Engineer: What surface does this minibinder cover on its target, a DUF5076 domain-containing protein from an Acidobacteriota bacterium?

The target sequence is MVSGNKLKSELPIPSDVRSDKNARELIRAWAAHHGLHCSLSVDNWGENERIGWGILLTDIVRHVADAMQQQKGWDKSETIHEIRRVFNAELDSPTADPSGKLHRPQ

The starting binder is DRWVYEFRVERSVFDGGVVYDPELNVVYAELDDEPVEIDLDEVELEVDKPDSRRYRFEFNGNTYSVQVWDNGFAYIGKR

Predicted complex (target, then binder):
């Protein structure tokens, strides 16, 4: 029986992930209801949580730049520069306030 | 068995773009399913940098920020 819990616009799980029985989902992100909705796995790195999130976010940025180069031919360094500029501007002076909840392990 | 943080942030970049008219200095948007014109000369300027400006305004009892970049890209976030 096919599960009825999948959403039509859900991104596929990367194929190599399925072969690792220890794989863990870290971020699930959706554009919905006029905003960004996320579930984040937190406390993945204990005392190094800040460094871990820095690396994760940097990997995402660099791969978005690679994707834009492949799709649109944009220069990767310029793409990374622009993303960093907006990222820093938003951290310095946010234009929206997050609303969120932390859920304990079961 | 993991800690999970769930959040939401209301932002125009995830719903659809807003339009900035640099000659009139006005941002056109849709907020609460209503068309809105934000005259940036009439609202509070909060951040003024060489490459961007950020403004604050109220609409239907909510506080919003609007950011305009030097390339004309604009977006709104709900505070």

Analyst: The binder's first strand pairs with two target strands, around Leu36 to Leu40 and Ser99 to His103. Its later strands and loops cover the target's helix near Arg85 and the loop around Thr95. All structures and effects here come from modelling, so they are plausible predictions that remain untested. Each step is compared with the working design, which is replaced only when a variant scores above it.

Engineer: What does changing the binder's Glu10 to Ser do, in the first strand?

Analyst: Predicted affinity falls. Glu10 rests against the target's His34, whereas serine only grazes it, probably because it is too short.

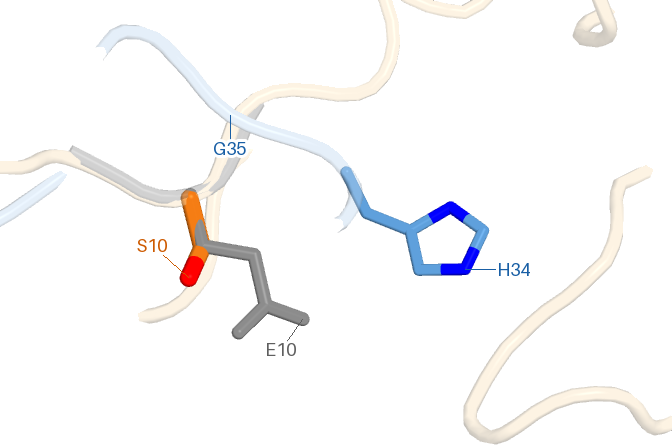
Glu10 to Ser beside the target's His34 and Gly35, with the old side chain gray, the new one orange and target residues blue. Dashes in these pictures mark polar contacts in a single prediction; a bond that most other predictions lack is treated as absent in the text.

Engineer: And Tyr5 to Trp, Ser65 to Asn and Arg79 to Tyr together?

Analyst: They are predicted to destabilize the complex severely, leaving no reliable pose. Originally, Tyr5 lies against the target's Leu40 and Gly100 to Leu102, Ser65 touches Thr95, and Arg79 forms a salt bridge with Asp97. Tryptophan could crowd its site and tyrosine lacks arginine's charge, but neither effect is isolated.

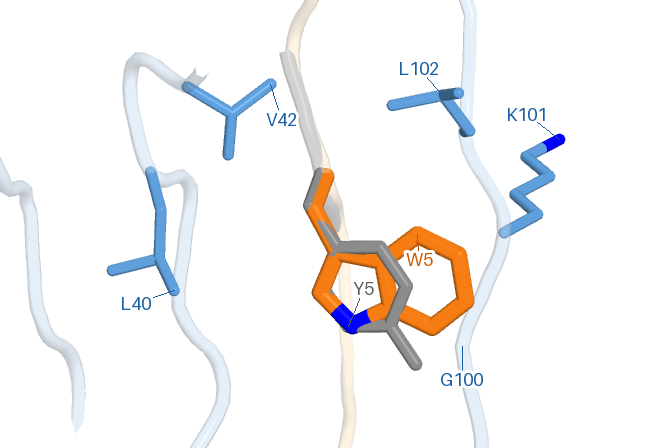
Tyr5 to Trp near the target's Leu40, Val42, Gly100, Lys101 and Leu102.

Engineer: What about Glu6 to Lys alone?

Analyst: It scores far below the working design, and the model cannot place it confidently. Glu6 packs against the target's Ser39 and hydrogen bonds to His103. Lysine reverses the charge and cannot accept that kind of bond, which may explain the loss.

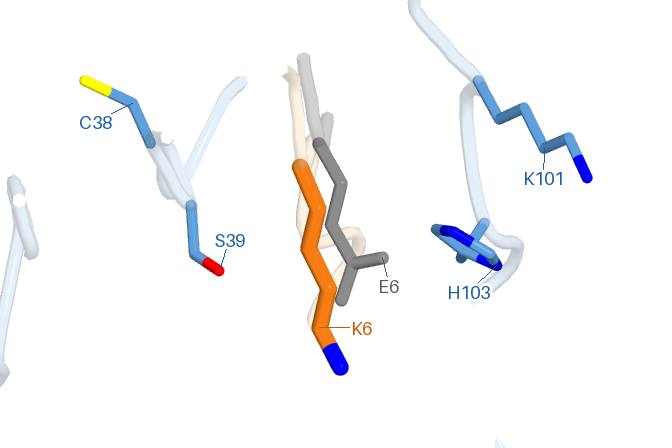
Glu6 to Lys, laid onto the earlier pose, near the target's Cys38, Ser39, Lys101 and His103.

Engineer: Suppose we combine Asp1 to Arg, Glu6 to Leu and Val9 to Ser.

Analyst: Predicted affinity falls sharply, again without a trustworthy pose. Leucine cannot make Glu6's side-chain hydrogen bond, and serine offers less nonpolar surface where Val9 meets the target's Ala96 and Pro98. Asp1 only brushes the target's tail, but any of the three could contribute.

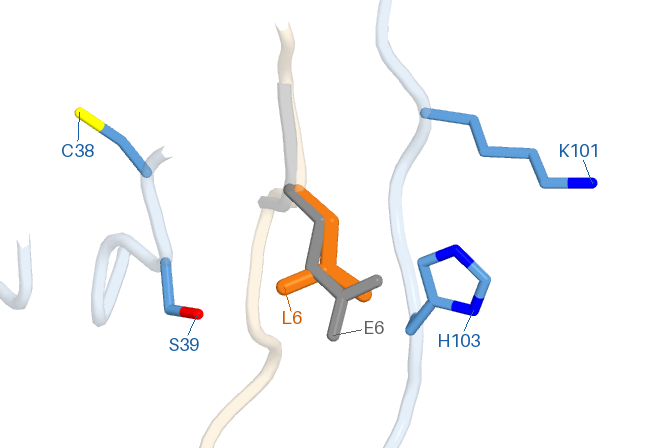
Glu6 to Leu near the target's Cys38, Ser39, Lys101 and His103.

Engineer: How does Phe14 to Leu fare, in the loop after that strand?

Analyst: It is predicted to be deleterious. Both side chains touch the target's Ala31, Gly35 and Leu36, although the binder's Arg11 loses contact with Ala96. The broader ring may cover this patch better.

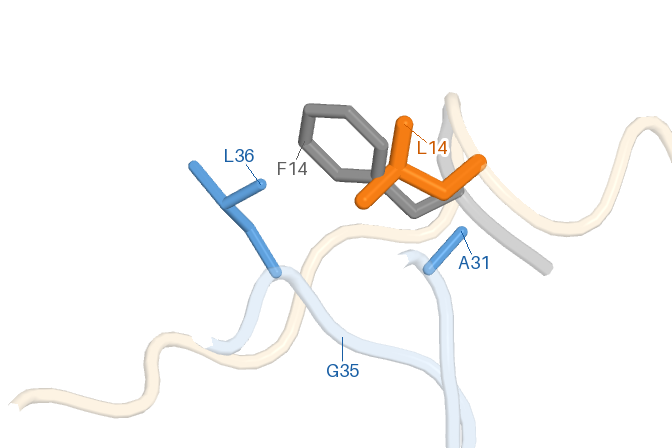
Phe14 to Leu near the target's Ala31, Gly35 and Leu36.

Engineer: Take Arg2 to Ala, Trp3 to Ser and Glu10 to Lys.

Analyst: The variant scores far lower, with no dependable placement. Arg2 normally hydrogen bonds to the target's Ser41 and Glu25 backbone, while Trp3 spans Val42 and Leu102 to Pro105. Small replacements would give up much of that, and the charge reversal beside His34 is a further unknown.

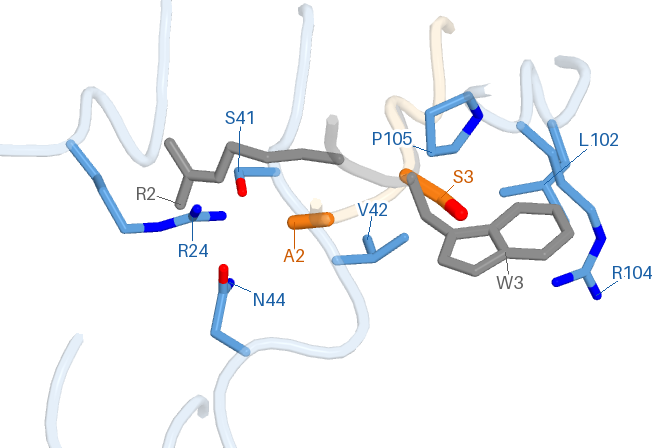
Trp3 to Ser and Arg2 to Ala near the target's Arg24, Ser41, Val42, Leu102 and Pro105.

Engineer: What happens with Glu10 to Trp?

Analyst: It is predicted to be neutral, so Glu10 stays. Tryptophan still packs against the target's His34, suggesting that reach matters more here than negative charge.

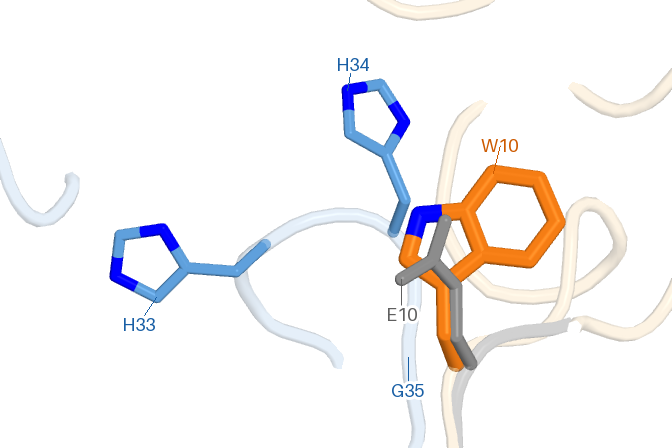
Glu10 to Trp beside the target's His33, His34 and Gly35.

Engineer: And Trp3 to Asn with Ser65 to Trp and Arg79 to Tyr?

Analyst: That is predicted to be strongly deleterious, and the pose becomes uncertain. It removes Trp3's broad ring, adds bulk beside the target's Thr95 and gives up the charge that pairs with Asp97. Their separate costs are unknown.

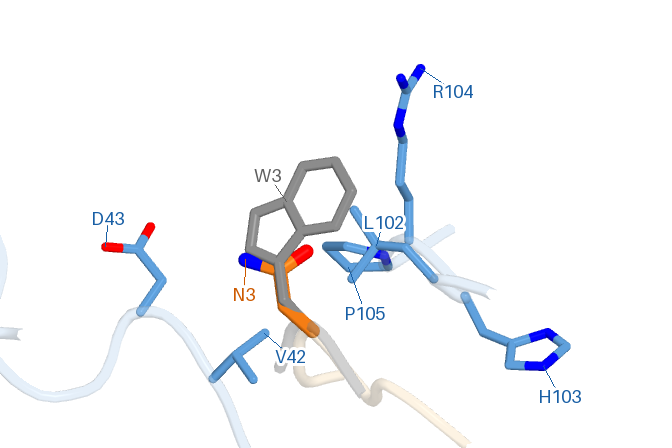
Trp3 to Asn near the target's Val42, Asp43 and Leu102 to Pro105.

Engineer: What does Arg8 to His do, in the first strand?

Analyst: Predicted affinity rises, and His8 enters the working design. It keeps arginine's contact with the target's His37 and the backbone bond to Ser99, and now also packs against Ser99. A compact ring may fit better between the two target strands.

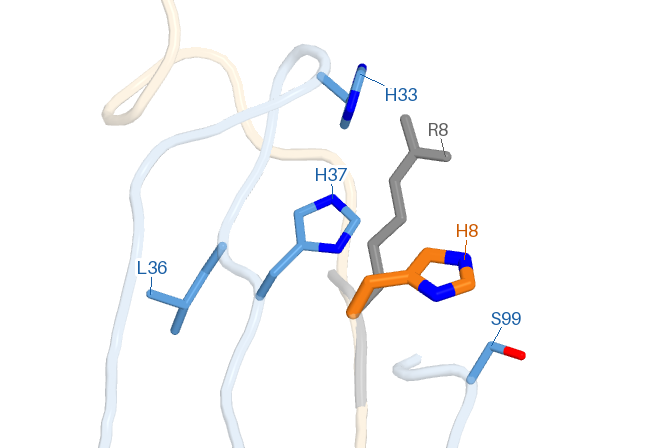
Arg8 to His near the target's His33, Leu36, His37 and Ser99.

Engineer: How about Tyr75 to Asn, in the binder's last strand?

Analyst: It is predicted to destabilize the complex greatly. Tyrosine hydrogen bonds to the target's Glu90 and leans on Thr95. Asparagine bonds to Thr95 but loses both original interactions, and the binder's Val9 leaves Ala96 and Pro98. The site seems to need tyrosine's length and ring.

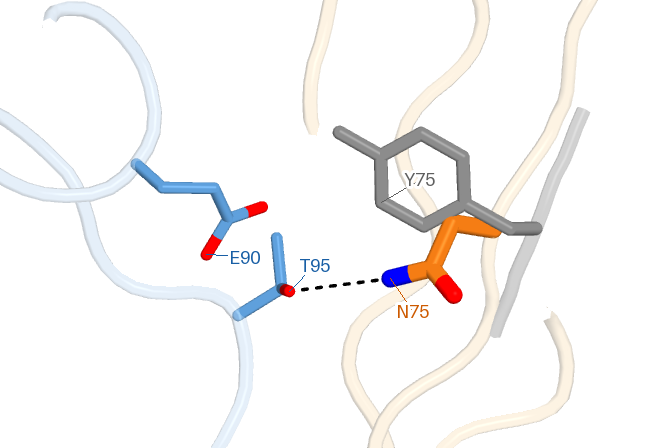
Tyr75 to Asn near the target's Glu90 and Thr95.

Engineer: And the loop substitution Asp15 to Glu?

Analyst: It scores below the working design. Either acid hydrogen bonds to the target's His34. The binder's His8 gains hydrogen bonds, but its Phe14 and Val9 lose some packing, so the extra carbon may shift the loop unfavorably.

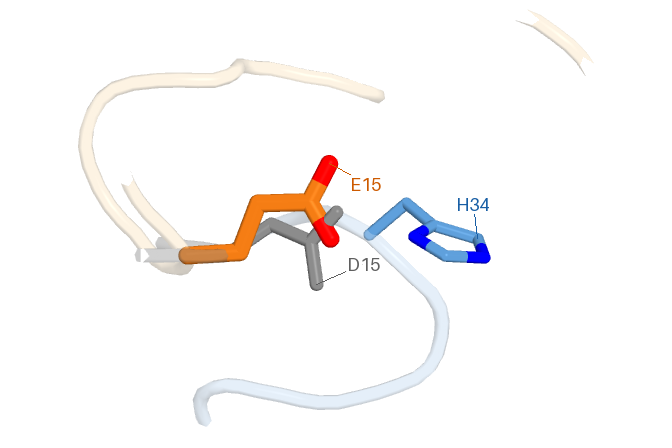
Asp15 to Glu beside the target's His34.

Engineer: What comes of Phe14 to Leu, Asp51 to Glu and Ser65 to Glu?

Analyst: Predicted affinity drops steeply, and no convincing pose emerges. Leu14 was already unfavorable alone. The other substitutions lengthen the acid paired with the target's Arg85 and put a charge beside Thr95, either of which might add to the cost.

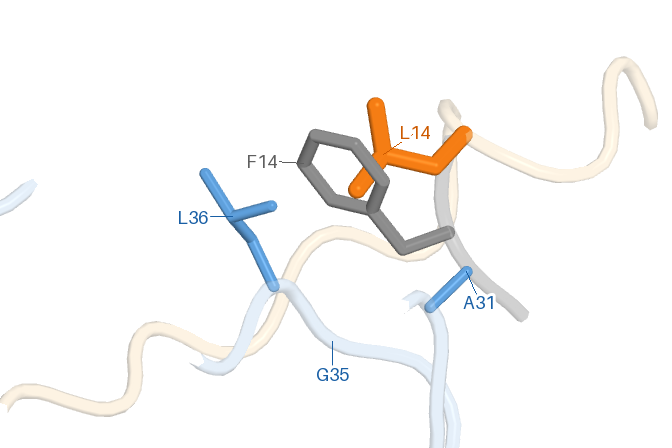
Phe14 to Leu near the target's Ala31, Gly35 and Leu36.

Engineer: And Phe14 to Pro, Asp51 to Pro and Arg79 to Asp?

Analyst: These score far below the working design, with no reliable pose. Prolines constrain both loops while removing an aromatic ring and the acid facing the target's Arg85. Asp79 could also repel the target's Asp97, though no single cause is established.

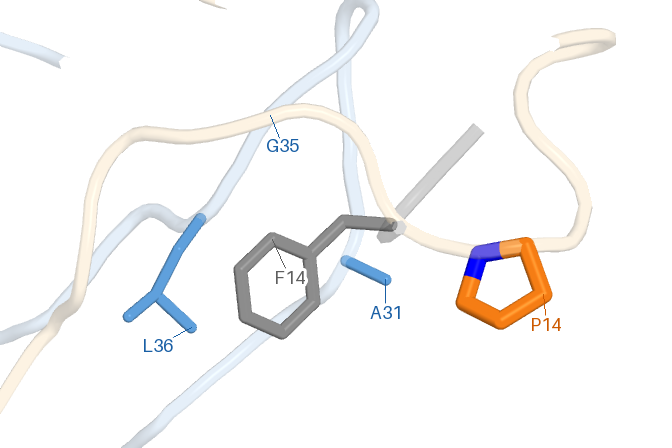
Phe14 to Pro, laid onto the earlier pose, near the target's Ala31, Gly35 and Leu36.

Engineer: Consider Asp1 to Gln, Val47 to Lys and Asp51 to Ile.

Analyst: The combination is predicted to be highly deleterious. Lys47 gains a hydrogen bond to the target's Ser93, but Ile51 touches Arg85 without a salt bridge. Gln1 largely loses the packing Asp1 now has on Pro105 and Gln106. The losses apparently outweigh the gain.

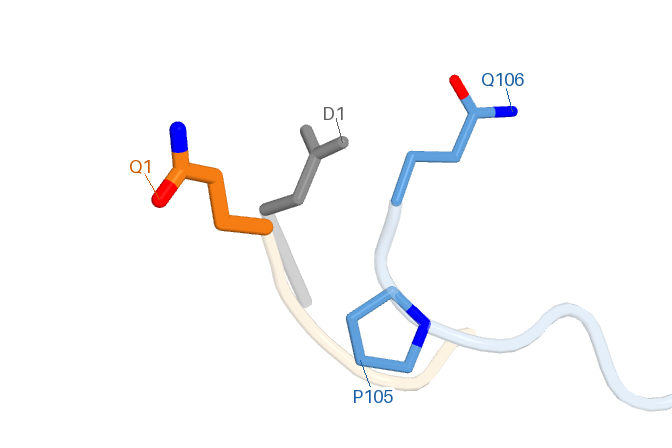
Asp1 to Gln near the target's Pro105 and Gln106.

Engineer: What about Arg54 to Asn, in the sixth strand?

Analyst: Predicted affinity falls. Arginine hydrogen bonds to the target's Ser93 and packs against it and Thr95. Asparagine hardly reaches either, so it is probably too short.

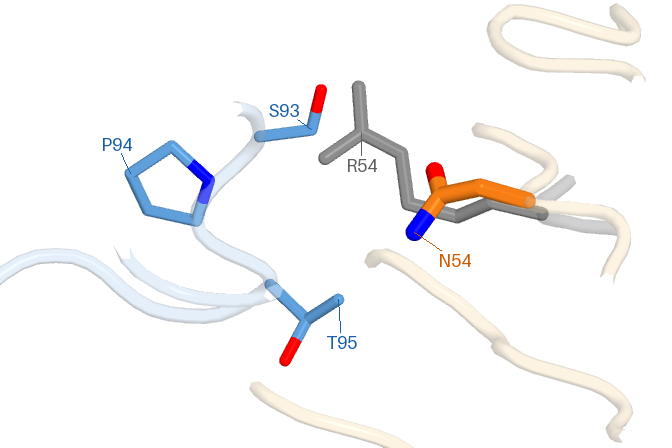
Arg54 to Asn near the target's Ser93, Pro94 and Thr95.

Engineer: And Asp1 to Trp, at the binder's tip?

Analyst: It is predicted to destabilize the complex. Tryptophan keeps contact with the target's Pro105 but loses Gln106. The binder's Val4 gains packing while Trp3 and Tyr5 lose some, suggesting that the bulk disturbs its neighbors.

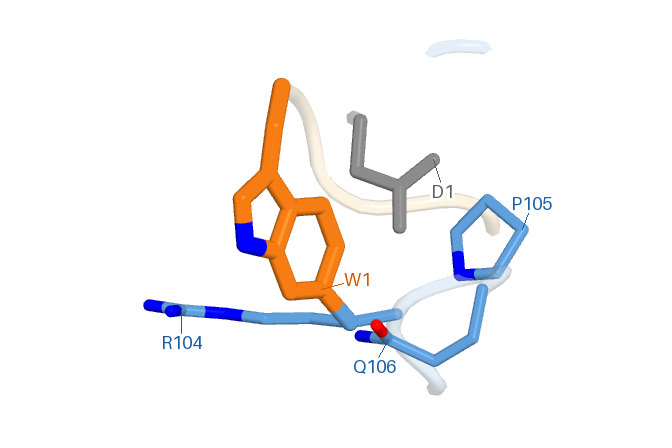
Asp1 to Trp near the target's Arg104, Pro105 and Gln106.

Engineer: How does Glu10 to Thr compare?

Analyst: It scores lower. Like serine, threonine only skims the target's His34, consistent with this position needing a longer side chain.

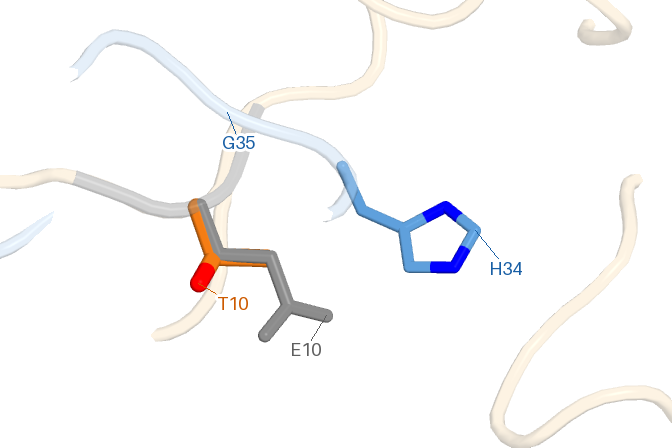
Glu10 to Thr beside the target's His34 and Gly35.

Engineer: What does Ser52 to Leu do, in the sixth strand?

Analyst: It is predicted to be beneficial and joins the working design. Serine has no steady target contact, while leucine just reaches Ala89 on the helix, and the binder's Gln67 gains packing on Thr95. These small changes do not fully explain the improvement.

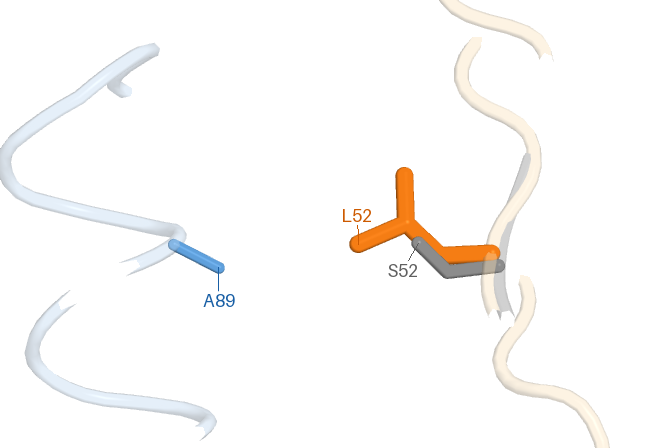
Ser52 to Leu near the target's Ala89.

Engineer: And Leu52 to Arg, Arg54 to Gln and Trp69 to Leu together?

Analyst: They are predicted to stabilize the complex, and all three carry forward. Arg52 packs more fully on the target's Ala89, and the binder's Asp51 gains a backbone hydrogen bond to Arg85. Gln54 gives up arginine's hydrogen bonds but, unlike asparagine, still packs on Thr95. Leu69 retains little of tryptophan's contact with Arg85, Val86 and Ala89. The helix-facing side may settle better overall, but no substitution can take the credit alone.

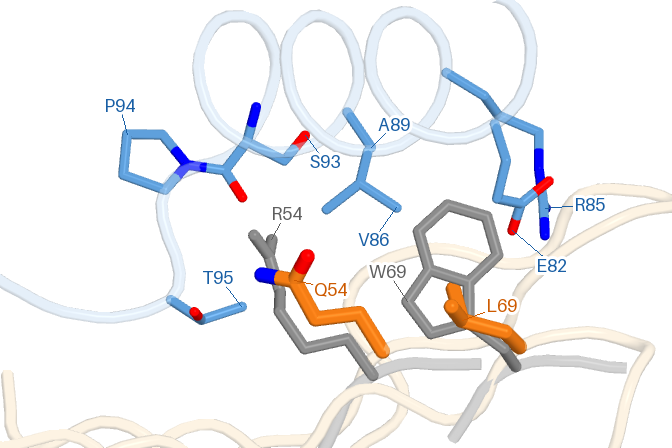
Arg54 to Gln and Trp69 to Leu near the target's Arg85, Val86, Ala89, Ser93 and Thr95.

Engineer: Which design comes out best?

Analyst: That one, carrying His8, Arg52, Gln54 and Leu69. It scores far above the start and has a confidently predicted interface.

Its sequence is DRWVYEFHVERSVFDGGVVYDPELNVVYAELDDEPVEIDLDEVELEVDKPDRRQYRFEFNGNTYSVQVLDNGFAYIGKR

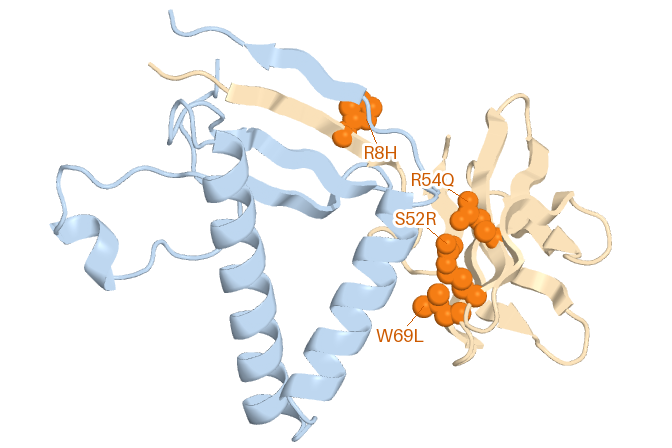
The final complex, with the target pale blue, the binder pale orange and side chains that differ from the start as orange spheres.

Engineer: So what does this target want from a binder?

Analyst: The predictions favor a strand paired with both target strands, with Glu6 bonding to the target's His103 and a compact His8 against His37 and Ser99. Around the target's His34, they favor a long side chain at binder position 10, aromatic Phe14 and short, acidic Asp15. Binder Tyr75 should reach the target's Glu90, position 54 should reach Thr95, and a larger side chain at 52 can meet Ala89.

The binder's Trp3 and Tyr5 rings, and its Asp51 and Arg79 salt bridges to the target's Arg85 and Asp97, also look worth keeping, though they were changed only in combinations. The predictions argue against lysine at binder position 6, tryptophan at 1, and shortening side chains until they lose the target's His34, Glu90 or Thr95.